Fitting a minibinder to a STAS domain

A protein surface that mixes greasy and charged groups poses a two-part problem. A binder has to cover the hydrocarbon, yet any polar group it cuts off from water needs a new partner. Our site, on a STAS domain-containing protein from Streptomyces, is such a surface: mostly helical, with leucine, isoleucine and methionine among serines, threonines, aspartates and arginines.

The target sequence is: MHSFPDHTFSLATSTDSAGDVSITITGDLDYDTSDELLATAERQLERRPAPRHLRLDCARLAGCDSAGLSILLMIRRRADVTGTRLHLDNRPAALERVLGITGTLAHFTDAPAPERPAPEQPAPGQP

The starting binder, 91 residues long, is: MSEEAREKLEERASFFLNYIDGFKKFLKKRPGDKEHIEGMKELVIYFLKNYLKLADENNYPPEEIKELFEELKKRAPEELKEVVEEIEREY

Every structure and outcome here is a computed prediction, and none has been measured in the lab. The binder meets the target with its first two helices. Each design makes one or more swaps in the working design, meaning the best one so far.

The first design, H36Q in helix 2, is predicted to be neutral. The histidine rests against target S70 and I71, while the glutamine lies on M74 instead. One modest contact seems to replace another, and the starting sequence remains the working design.

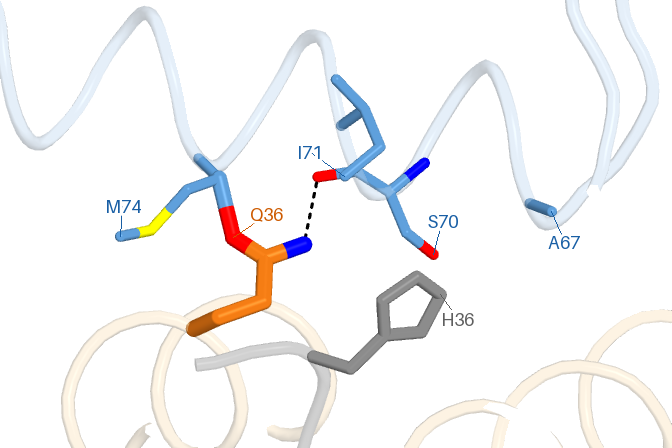
H36Q, with the old side chain in gray, the new one in orange, and target A67, S70, I71 and M74 in blue. In every panel, a dashed line is a polar contact in that particular model; only those that persist from model to model count as bonds in the text.

Pairing K29H with Y46R is also predicted to be neutral. Binder position 29, in helix 1, still touches target Y31. In helix 2, arginine reproduces the tyrosine's contacts with target T104 and H107, including the hydrogen bond to H107, which may explain why little changes.

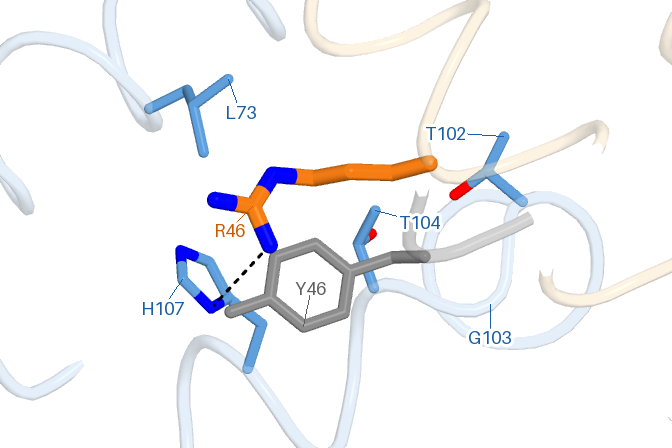
Y46R beside target G103, T104 and H107.

For K29M, L43M and Y46W together, the prediction is neutral. The original residues touch target Y31, L69, L73, T104 and H107, but the variant cannot be placed reliably on the target, so contacts offer no explanation.

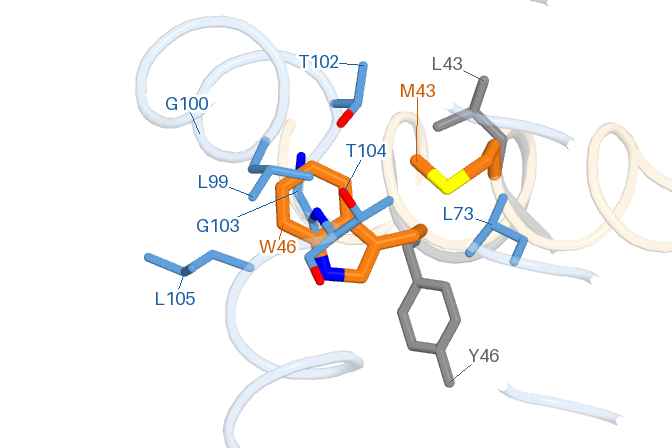
L43M and Y46W, laid onto the earlier pose, near target L73, T102 and T104.

E35V, in helix 2, is predicted to be neutral. The glutamate lies on target M74, close to the like charge of target E42. Valine removes that repulsion but only grazes target L38, I71 and M74, so relief and lost packing may cancel.

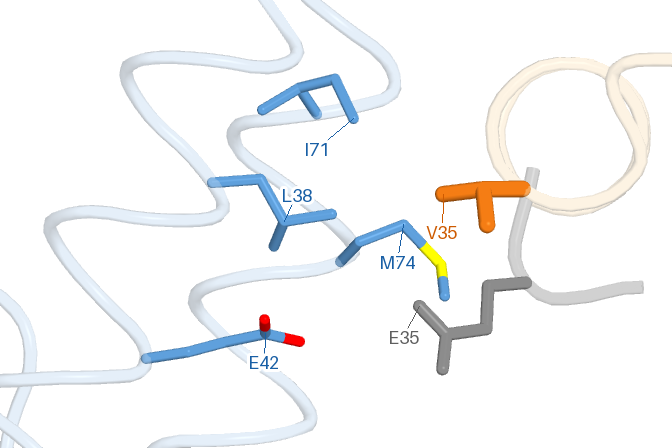
E35V among target L38, E42, I71 and M74.

Combining H36W, E42N and N50H gives another neutral prediction. Asparagine cannot keep binder E42's salt bridge to target R77, but the modelled placement is too uncertain to say what the new side chains do. No swap has been kept so far.

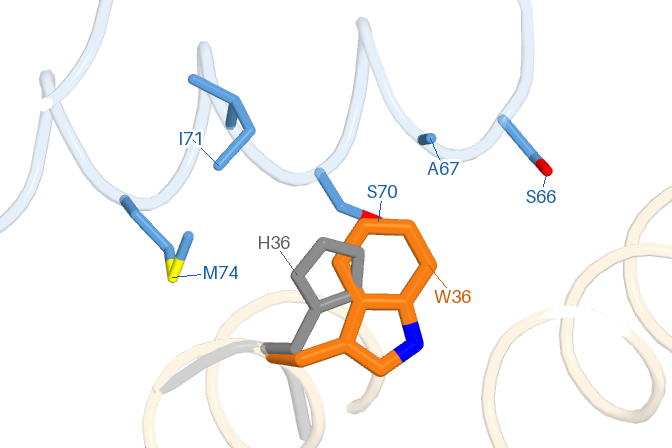
H36W, laid onto the earlier pose, near target S70, I71 and M74.

G39A, in helix 2, is predicted to be strongly beneficial. Glycine hardly reaches target L73, whereas alanine's methyl group settles against M74, and binder L43 gains contact with target S70. The methyl probably fills a small gap, and alanine also favors a helix more than glycine does. This becomes the working design.

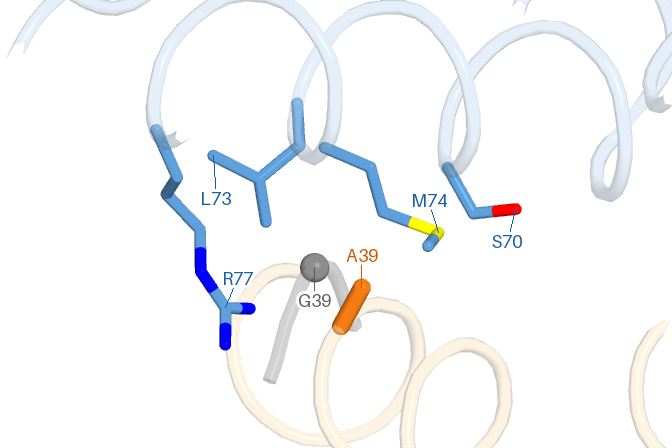
G39A facing target S70, L73, M74 and R77.

On that background, E35F is predicted to be deleterious. The glutamate now forms a salt bridge with target R78 as well as touching M74. Phenylalanine touches both but cannot pair with the charge, a likely cost. The earlier valine swap had no such bridge to lose.

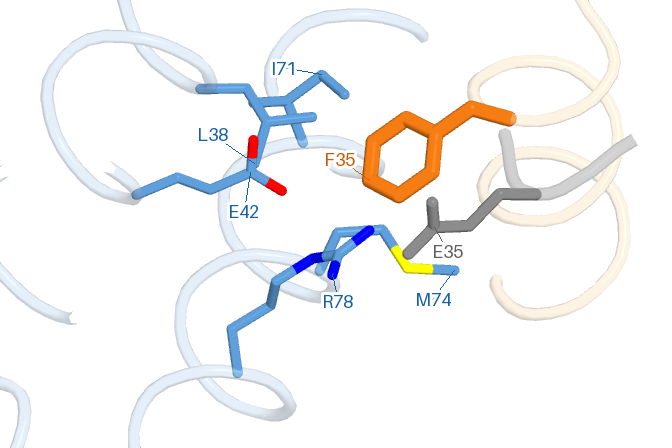
E35F near target I71, M74 and R78.

The prediction for A39M is deleterious too. Methionine extends beyond alanine's contact with target M74 to reach S70, L73 and R77. More contact need not mean a better fit: a long side chain may crowd a spot where the helices approach closely. Alanine stays.

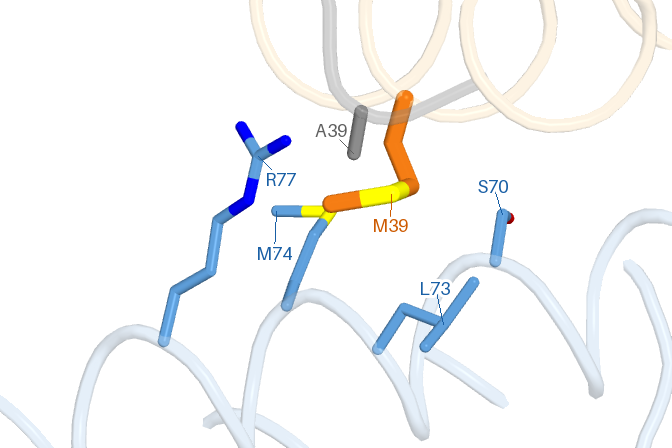
A39M against target S70, L73, M74 and R77.

Together, Y19F and Y46F are predicted to be strongly beneficial. In helix 1, binder Y19 touches only target S66, while F19 contacts D65, S66, L69, V98 and T102 and makes a backbone hydrogen bond to S66. Binder F46 stays on target T104 and H107 but gives up the tyrosine's hydrogen bond to the G103 backbone. Shedding a hydroxyl plausibly lets ring 19 settle among nonpolar groups, though neither swap is tested alone. Both enter the working design.

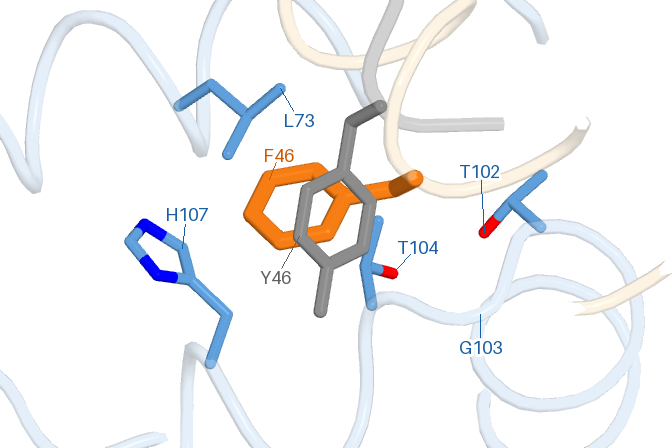
Y46F beside target G103, T104 and H107.

R12M with F47A is predicted to be deleterious. In helix 1, methionine keeps the arginine's contact with target I101 but loses its hydrogen bond to the G100 backbone. In helix 2, alanine holds on to target T102 but lets go of I101. Binder F19 also loses target D65, L69 and T102. This design alone cannot divide the blame.

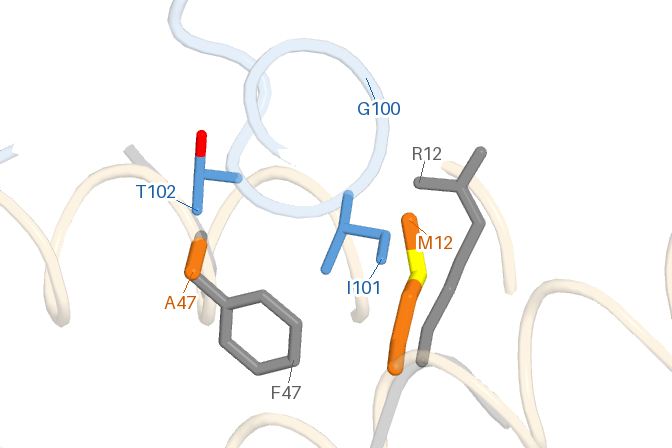
F47A and R12M near target G100, I101 and T102.

F15Y, in helix 1, comes out neutral in the prediction. The ring stays on target I101 and leaves V98, suggesting that this V98 contact is dispensable. The working design keeps its phenylalanine.

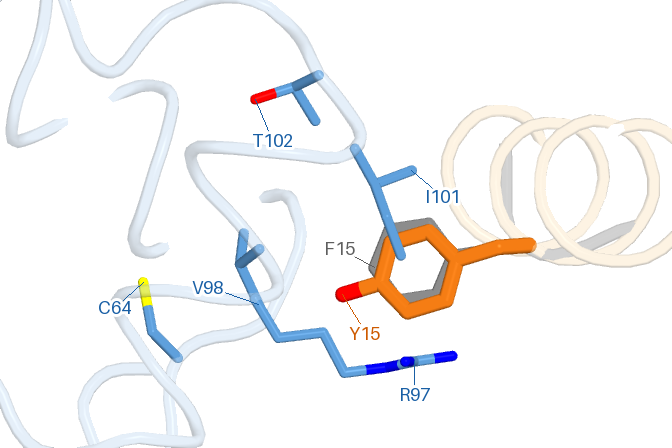
F15Y beside target R97, V98 and I101.

By itself, F47A is predicted to be strongly deleterious. Alanine still touches target T102, but the I101 contact and the backbone hydrogen bond to T102 disappear, and binder F19 again loses target D65, L69 and T102. The large ring may brace F19 in place. Since the earlier pair fares less badly, R12M was probably not the source of that damage.

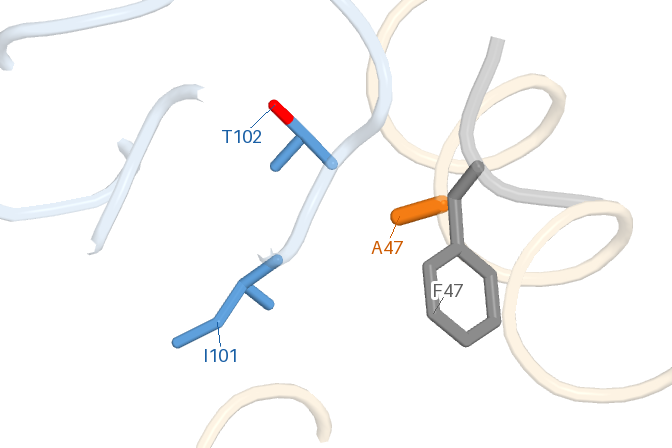
F47A next to target I101 and T102.

A design with E35W and E42G is predicted to be strongly deleterious. The two binder glutamates form salt bridges with target R78 and R77, respectively. Afterward, tryptophan leans on R77 and glycine has no lasting contact. Losing both charge pairs is a plausible cause, although glycine may also loosen the helix.

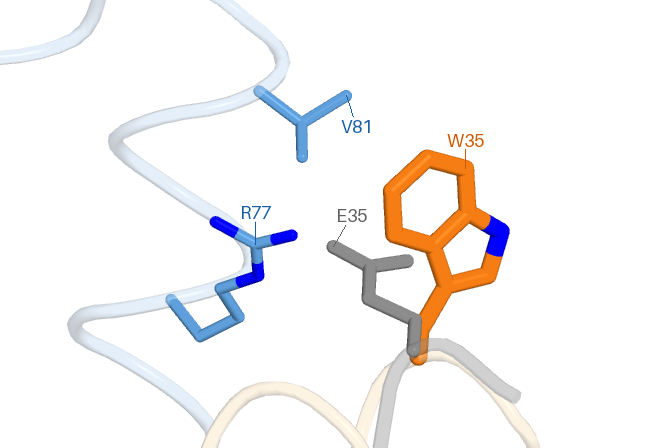
E35W near target R77 and V81, with the old binder laid onto the new pose.

For F15I plus L43Y, the prediction is again strongly deleterious. Binder position 15 trades target V98 for T102, and position 43 trades target S70 for T104 while staying on L69 and L73. Binder F19 loses contacts, and binder F47 loses its backbone hydrogen bond. The bulkier tyrosine may disturb this cluster, but the isoleucine could contribute too.

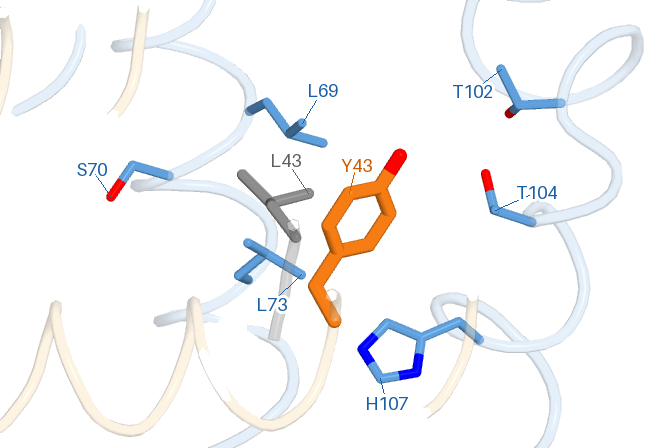
L43Y among target L69, S70, L73 and T104.

The reversal A39G is predicted to be deleterious. In this comparison either residue only brushes target S70, L73 and M74, so the contacts do not explain the difference. Alanine's greater preference for a helix would fit the results in both directions.

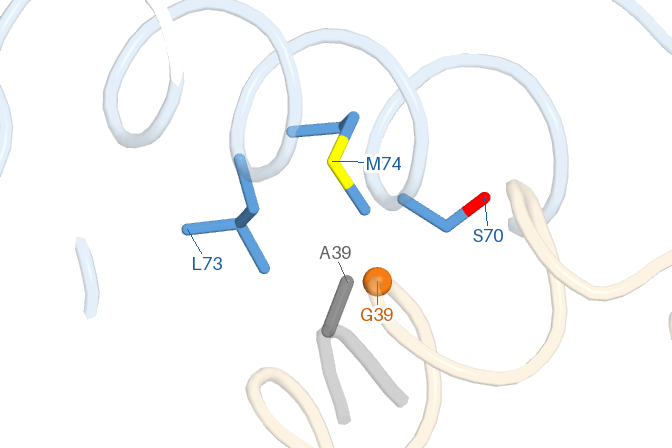
A39G facing target S70, L73 and M74.

Making F19T and A39Y together is predicted to be strongly deleterious, and no dependable arrangement of the complex emerges. Threonine removes the ring that spans target L69, V98 and T102, while tyrosine adds bulk where methionine already fares poorly. Either could be responsible.

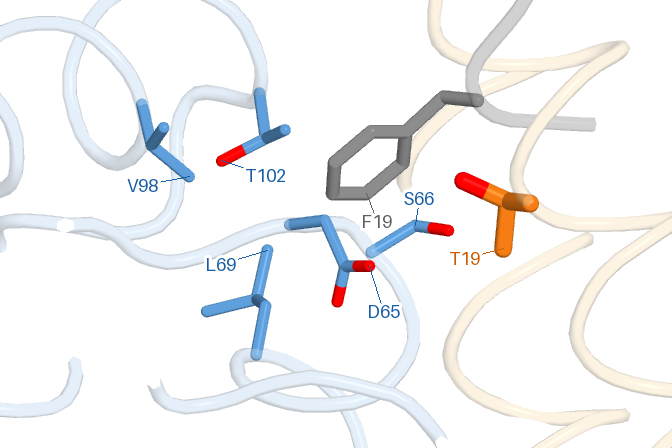
F19T with target D65, S66, L69, V98 and T102.

The trio R12F, K25V and E35I is predicted to be strongly deleterious. Phenylalanine lies on target I101 and T102 without the arginine's hydrogen bond to G100. Valine keeps the lysine's contact with target Y31, and isoleucine merely skims target R78, where glutamate had a salt bridge. The whole binder shifts, perhaps because those polar links help to position it.

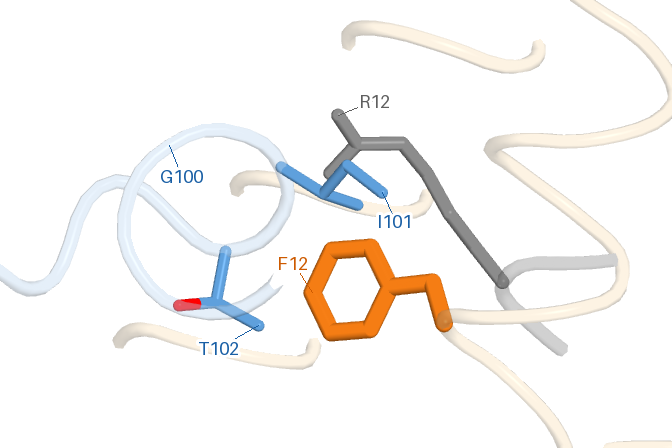
R12F beside target G100, I101 and T102.

K8Q, H36R and Y60F are jointly predicted to be beneficial. Binder positions 8, in helix 1, and 60, in a loop, make no persistent target contact before or after. Arginine 36 keeps the histidine's contact with target M74, leaves I71 and forms a salt bridge with target D35. That charge pair is the most visible explanation, though it is not isolated. All three swaps join the working design.

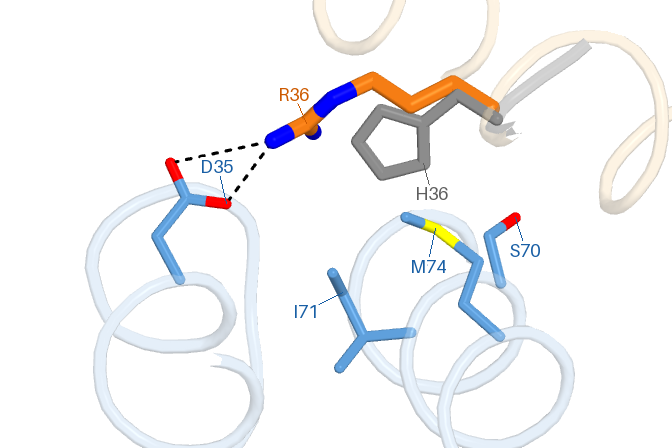
H36R with target D35, S70, I71 and M74.

Repeated on this background, F47A is predicted to be strongly deleterious. Alanine retains both the contact and the backbone hydrogen bond with target T102, so the trouble seems to lie nearby. Binder F16 loses target T102, and binder F19 loses target D65 and its hydrogen bond to S66. Once more, F47 appears to support its neighbors.

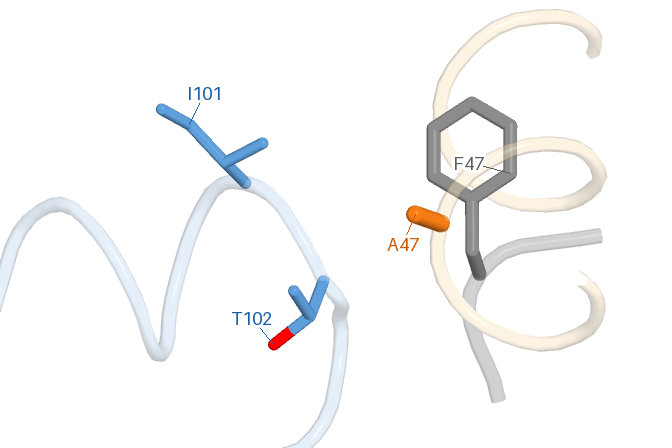
F47A alongside target I101 and T102.

The best design overall carries K8Q, Y19F, H36R, G39A, Y46F and Y60F. It is predicted to be a large improvement on the start, and its interface is modelled with confidence.

Its sequence is: MSEEAREQLEERASFFLNFIDGFKKFLKKRPGDKERIEAMKELVIFFLKNYLKLADENNFPPEEIKELFEELKKRAPEELKEVVEEIEREY

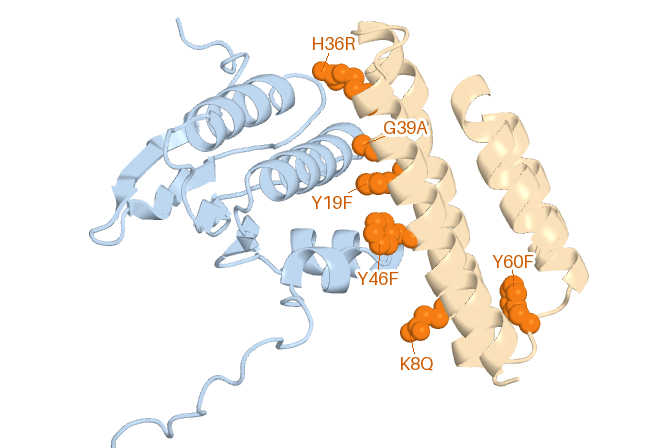
The final complex, with the target in pale blue, the binder in pale orange and the side chains that differ from the start as orange spheres.

Against this target, the predictions favor a nonpolar center. That means phenylalanine at binder position 19, over target L69, V98 and T102, leucine at 43, against target L69 and L73, and phenylalanine at 46, on target T104 and H107. The evidence for 19 and 46 comes as a pair. Binder F47 should keep its ring, apparently to hold this cluster together, and position 39 does best with alanine, which is small and suits a helix.

Around that center, the predictions favor matched polar partners: binder E35 with target R78, binder E42 with target R77 and, more tentatively, binder R36 with target D35 and binder R12 with the target G100 backbone. Most of that support comes from combined swaps. The changes to avoid are glycine or bulk at 39, alanine at 47, and hydrophobic replacements for established salt bridges, even when the new side chain still touches the target.